Design review of a minibinder against a Lokiarchaeota Roadblock/LAMTOR2 protein

The target, a Roadblock/LAMTOR2 domain-containing protein from Candidatus Lokiarchaeota archaeon: MNEKNLSDPSNIDRLSQIIQSLKEKANLSGIILSYRDGRTIVKEIEGVHQIDQFIPLIASALRSAEDLGITVNGSTLHKIIAQLENFSIMILKCSSKDVFLTLIINEASNLKPILENYEELSKKIAKHIEI

The starting design, a 71-residue minibinder: MIILFYFSNVTEVNLEFVKKIARKYRPLLGLSPDAPVEVALRDGTLYILFDEDGSEESLKEIAEELFERYN

The site combined a strand edge, target Thr76 to Gln83, with a neighboring, largely helical surface running from Leu57 to Val72. The binder's first strand paired with that edge through backbone hydrogen bonds, while its Phe5, Phe7 and first helix gathered around target Leu68. All structures and binding outcomes here were computed, and none was measured. Each variant was built on and compared with the best design so far, called the template.

The first variant, L4V, V13A and I48T, was expected to be a far weaker binder and could not be placed reliably on the target. Binder Leu4 had paired with target Ile81, Val13 had rested on target Val72, and Ile48 had grazed target Leu68. Shrinking three hydrophobic side chains at once may have undermined the binder's own packing.

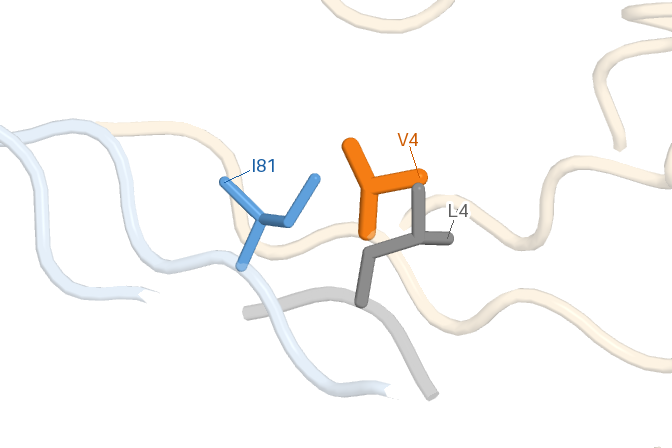
L4V beside target Ile81, with the old side chain gray, the new one orange and the target blue. Dashes in these pictures mark polar contacts in a single prediction; only those that persist from model to model count as bonds in the text.

L4F, L66Y and Y70Q gave a predicted weaker binder. Binder Phe4 and Tyr66 both gained packing against target Ile81. Gln70 hydrogen-bonded to target Lys79 but gave up the tyrosine's contacts with target Ile81 and Met90, a loss that may have outweighed the gains.

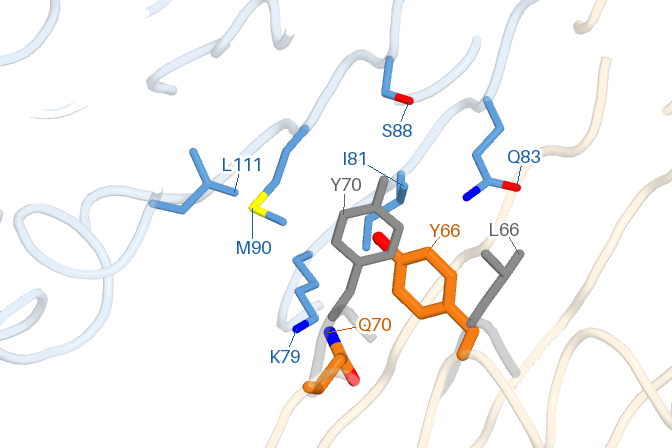
Y70Q and L66Y near target Lys79, Ile81, Gln83 and Met90.

With S8N, V10L and A22M, a weaker binder was expected. Binder Asn8 kept the strand pairing with target Thr76 and reached His78, but lost serine's additional hydrogen bond. Leu10 met target Ser75 and Met22 stayed on target Leu68, while binder Phe5 lost Leu68, perhaps through crowding.

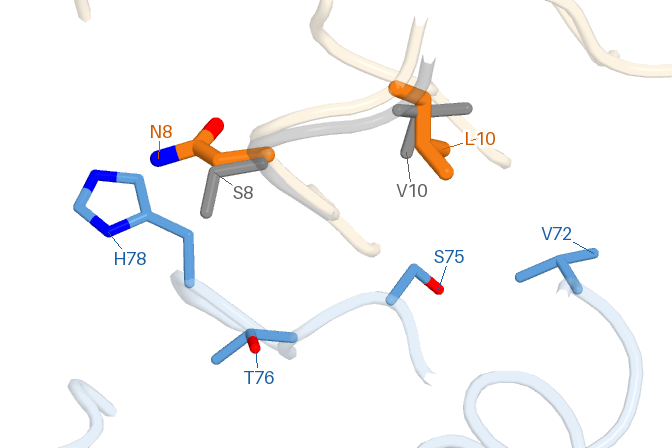
S8N and V10L near target Val72, Ser75, Thr76 and His78.

I2V, F17Y and L28Q left predicted binding about the same. Binder residue 2 held target Gln83 through its backbone, which valine could do equally well, and Tyr17 kept a ring against target Thr71. A new hydrogen bond from Gln28 to target Ser64 brought no net benefit.

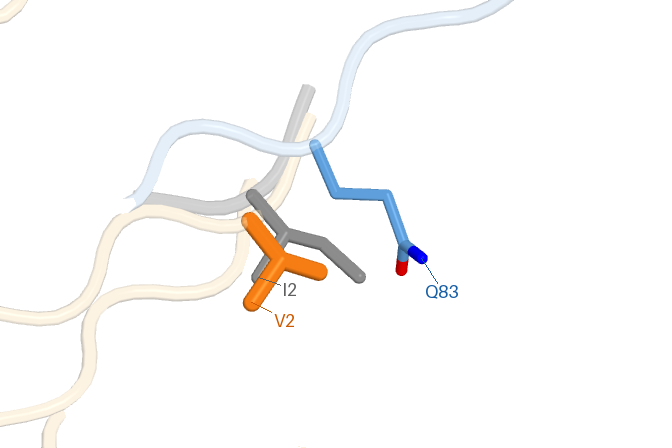
I2V beside target Gln83.

The variant with F5L, A22K and Y25H was expected to be a weaker binder. Binder Phe5 had spanned the target's helix and strand, whereas the smaller leucine reached only Ile80 on the strand. Lys22 lost target Leu68. Hydrogen bonds from His25 to target Ser64 and Asp67 apparently could not make up for the missing packing.

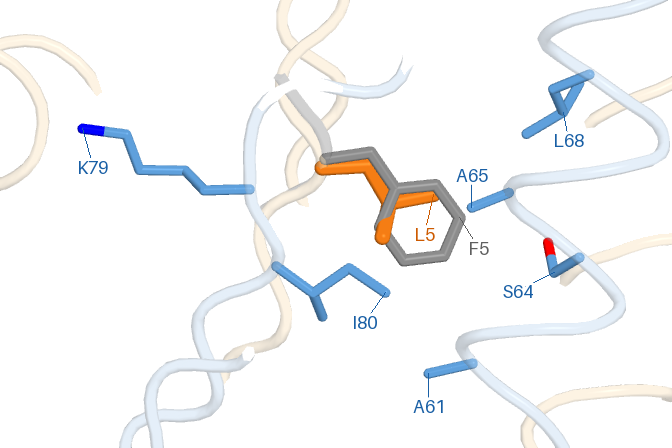
F5L among target Ala61, Ser64, Ala65, Leu68 and Ile80.

Y6L, Y25K and L66M produced a predicted stronger binder, which became the template. Binder Lys25 formed a salt bridge with target Asp67, where tyrosine had only packed. Leu6 kept the strand pairing and exchanged target Ile81 for His78, while Met66 took up contact with Ile81. The charge pair was a plausible contributor, though no edit was tested alone.

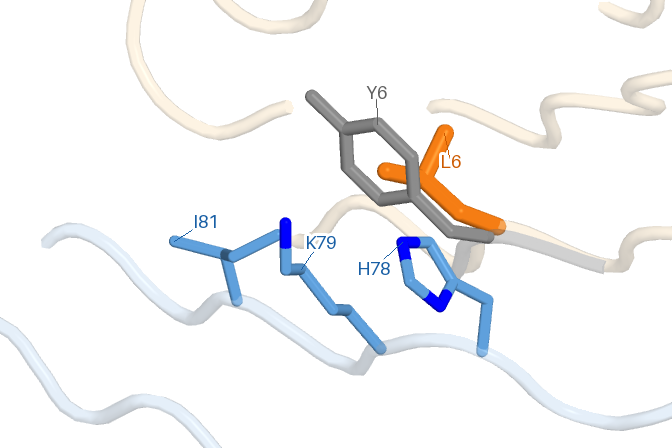
Y6L beside target His78, Lys79 and Ile81.

After L6V and V18D, the design was expected to be a weaker binder. Binder Val6 retained leucine's contacts and Asp18 gained a hydrogen bond to target Thr71, so the contacts did not explain the result. Placing a charge near target Leu68 and Val72 may have been costly.

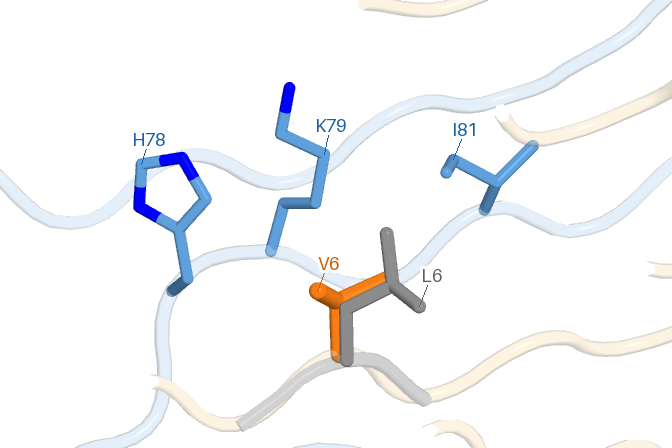
L6V beside target His78, Lys79 and Ile81.

I21E and A40G were expected to make a stronger binder and were carried forward. Binder Glu21 stayed near target Thr71 but released Leu68, which binder Ala22 and Lys25 now touched. Residue 40 had no stable contact before or after, and the source of the gain remained unclear.

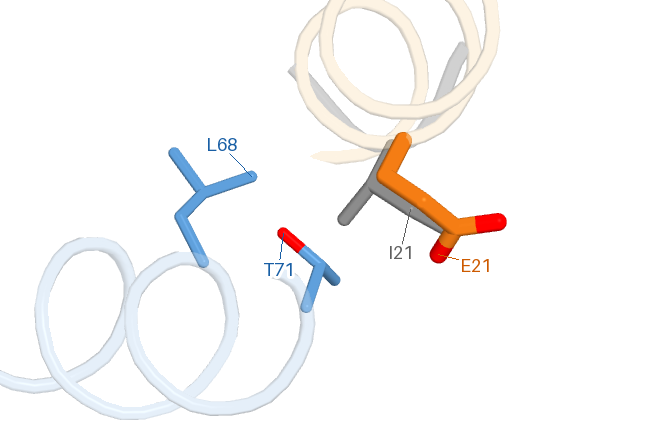
I21E beside target Leu68 and Thr71.

For M1S, V10M and A22D, the prediction was a far weaker binder with no dependable binding position. Binder Met1 had touched target Leu84, Val10 had lain against target Val72 and Ser75, and Ala22 against target Leu68. A carboxylate facing that leucine was one possible cause.

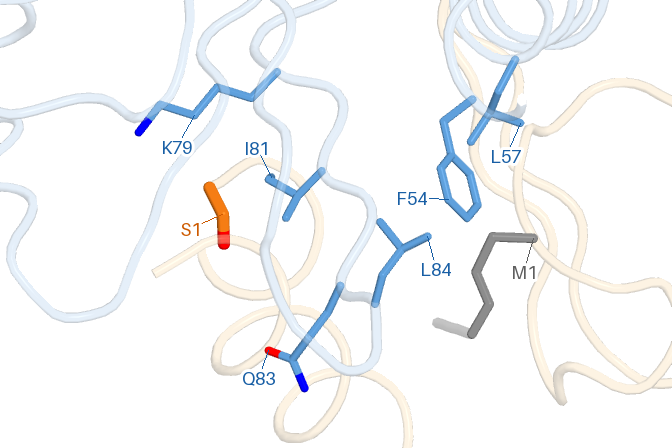
M1S, with the variant laid onto the template's pose, near target Phe54, Leu57 and Leu84.

The combination of S8K, E12S and L59V was expected to be a stronger binder and became the template. Binder Lys8 kept the backbone pairing with target Thr76 and traded serine's extra hydrogen bond for packing against His78, which its long side chain could supply. Residues 12 and 59 made no lasting target contact, though indirect effects were possible.

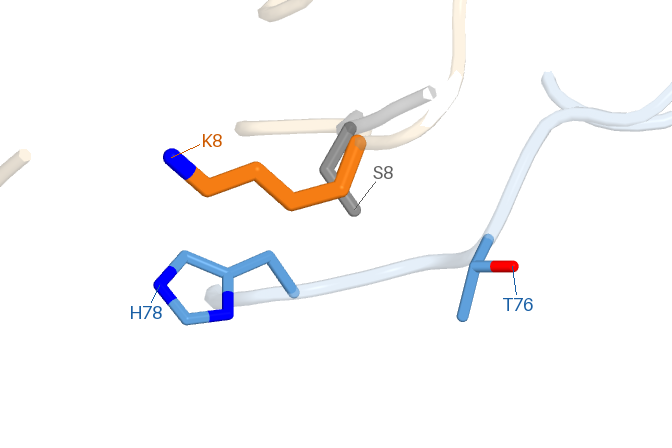
S8K beside target Thr76 and His78.

L6I and E21Q made no appreciable difference to expected binding. Binder Ile6 reproduced leucine's contacts with target His78 and Lys79. Residue 21 by now only brushed target Leu68 and Thr71, suggesting that its charge mattered little.

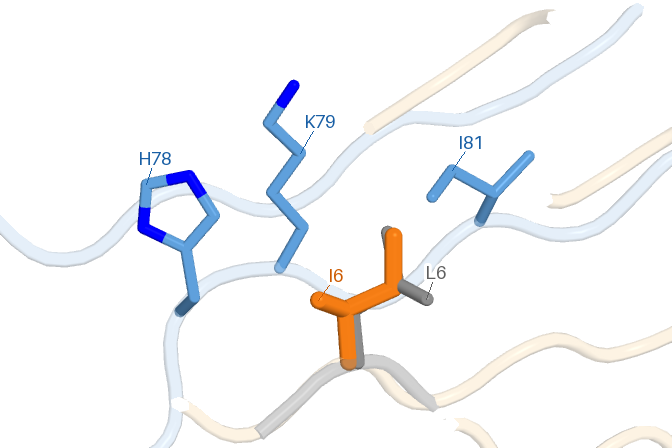
L6I beside target His78, Lys79 and Ile81.

With L6M, V13A and L28F, the design was expected to bind about as well as the template. Binder Met6 kept the strand pairing, Ala13 still reached target Val72, and Phe28 lost a backbone hydrogen bond to target Ser60. Its tolerance here made V13A less likely to be the sole cause of the first variant's result.

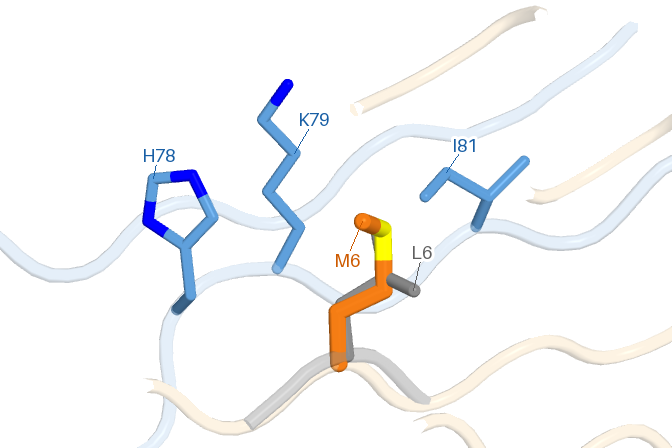
L6M beside target His78, Lys79 and Ile81.

L4F with L28F gave a binder of similar predicted strength. Binder Phe4 paired with and leaned on target Ile81 just as leucine had, and Phe28 only skimmed the target helix. This pointed to the edits at 66 and 70 as the likelier liabilities in the second variant.

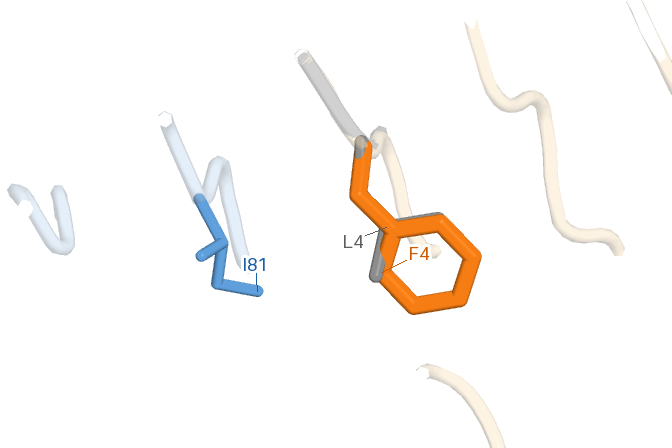
L4F beside target Ile81.

F5Y, L29S and L46I were expected to yield a weaker binder. Binder Tyr5 and Ile46 kept their predecessors' contacts, but Ser29 lost leucine's packing against target Ala61 and Ser64. Either that loss or the new tyrosine hydroxyl in a largely nonpolar space could have been responsible.

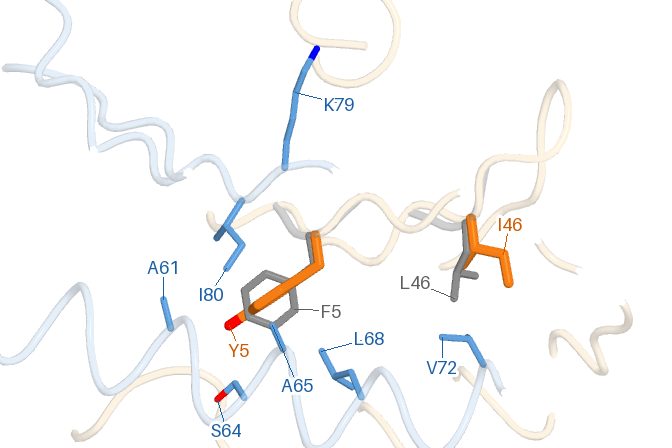
F5Y and L46I among target Ser64, Ala65, Leu68, Val72 and Ile80.

L28F, L31F and K60E left expected binding essentially unchanged. Binder Phe28 again gave up the bond to target Ser60, and residues 31 and 60 had no steady hold on the target in either form.

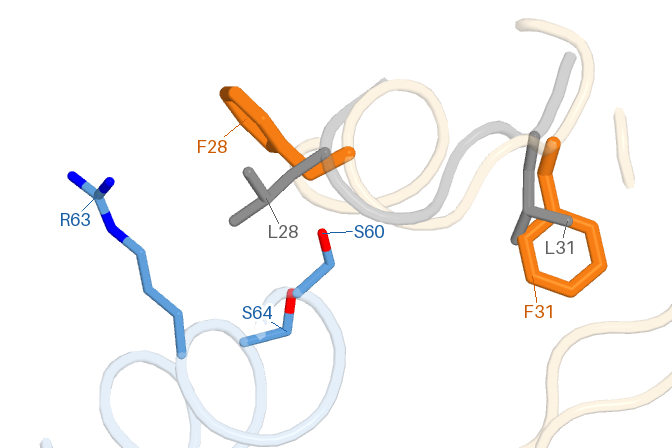
L28F and L31F near target Ser60, Arg63 and Ser64.

The variant with F7D and L46E was expected to be a far weaker binder. Binder Phe7 had nestled among target Ala65, Leu68, Gly69 and Leu77, and Leu46 had covered target Val72. With carboxylates in both places, the binder shifted and lost the backbone bonds from its Ile2 and Leu4, probably because this nonpolar patch could not accommodate charge.

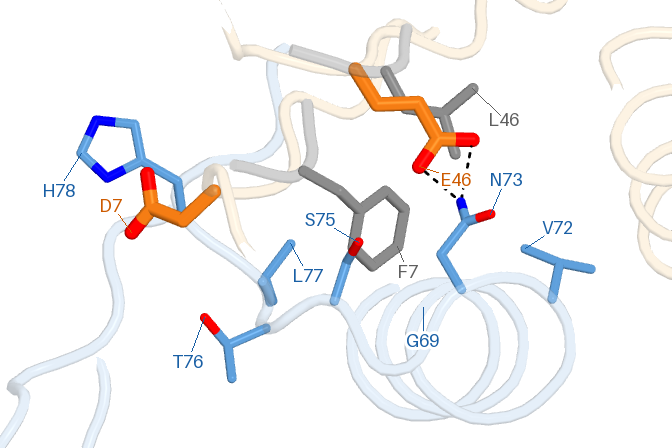
F7D and L46E near target Gly69, Val72, Thr76, Leu77 and His78.

L6R and N9R resulted in a predicted far weaker binder. Both positions kept their hydrogen bonds, but binder Arg6 brought a positive charge close to target Lys79. Repulsion was a likely cause, perhaps compounded by Arg9 next to the binder's own Lys8.

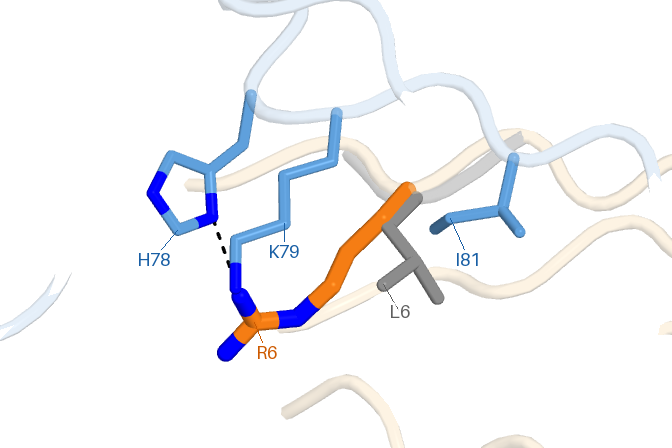
L6R beside target His78, Lys79 and Ile81.

From K8E and Y70L, a far weaker binder was expected. Binder Leu70 still touched target Ile81 but lost Met90 and the backbone hydrogen bond to Lys79. Glu8 retained lysine's contacts, although neighboring Asn9 lost its bond to target Thr76.

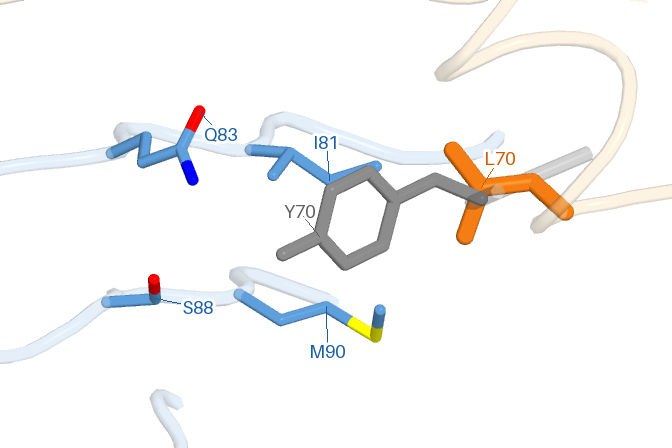
Y70L near target Ile81, Gln83, Ser88 and Met90.

K8E paired with A22I was expected to be a weaker binder. Binder Glu8 and Ile22 stayed on target His78 and Leu68, respectively, but Asn9 again lost target Thr76, and Val10 lost its packing. The shared loss at Asn9 cast suspicion on Glu8, while the larger drop in the preceding variant suggested an added cost from Y70L.

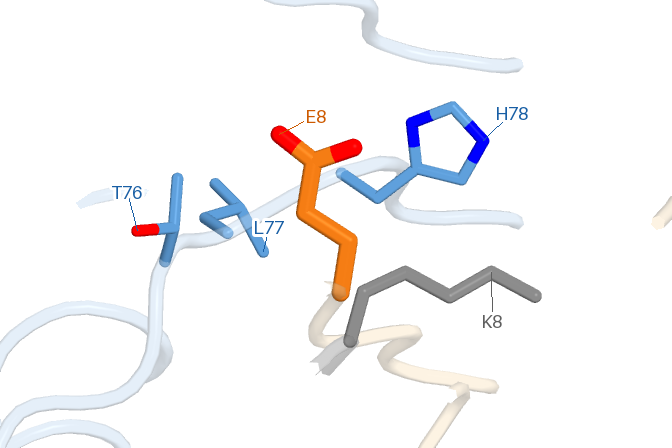
K8E beside target Thr76, Leu77 and His78.

The best design overall carried Y6L, S8K, E12S, I21E, Y25K, A40G, L59V and L66M. It was expected to be a far stronger binder than the starting design, and its interface was modelled with confidence.

Its sequence: MIILFLFKNVTSVNLEFVKKEARKKRPLLGLSPDAPVEVGLRDGTLYILFDEDGSEESVKEIAEEMFERYN

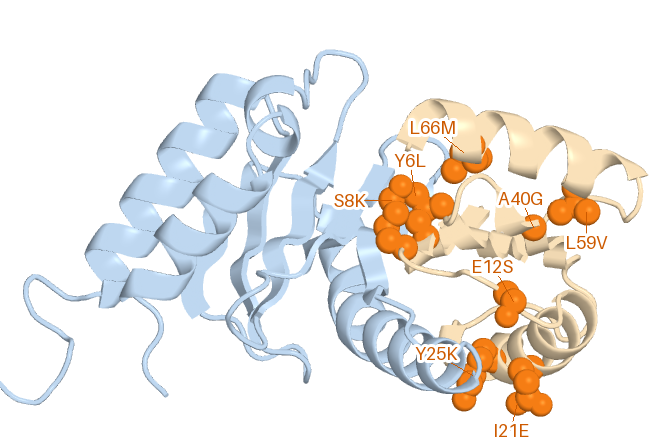
The final complex, with the target pale blue, the binder pale orange and side chains that differ from the start as orange spheres.

The predictions favored a binder strand paired along target Thr76 to Gln83, with phenylalanines at binder positions 5 and 7 filling the space between the target's strand and helix. Around these, they favored a small Ala22 against target Leu68, hydrophobic side chains at binder positions 29, 46 and 48, and Tyr70 across target Ile81 and Met90. The preferred designs had binder Lys25 opposite target Asp67, Lys8 along target His78, and leucine, isoleucine or methionine at position 6. Binder positions 2, 13, 17 and 28 tolerated the substitutions tried in at least one variant.

The predictions disfavored acidic residues facing target Leu68 and Val72, a positive charge at binder position 6 beside target Lys79, probably glutamate at position 8, and smaller side chains at 5, 29 or 70. Because every variant combined edits, these preferences for single positions remained inferences.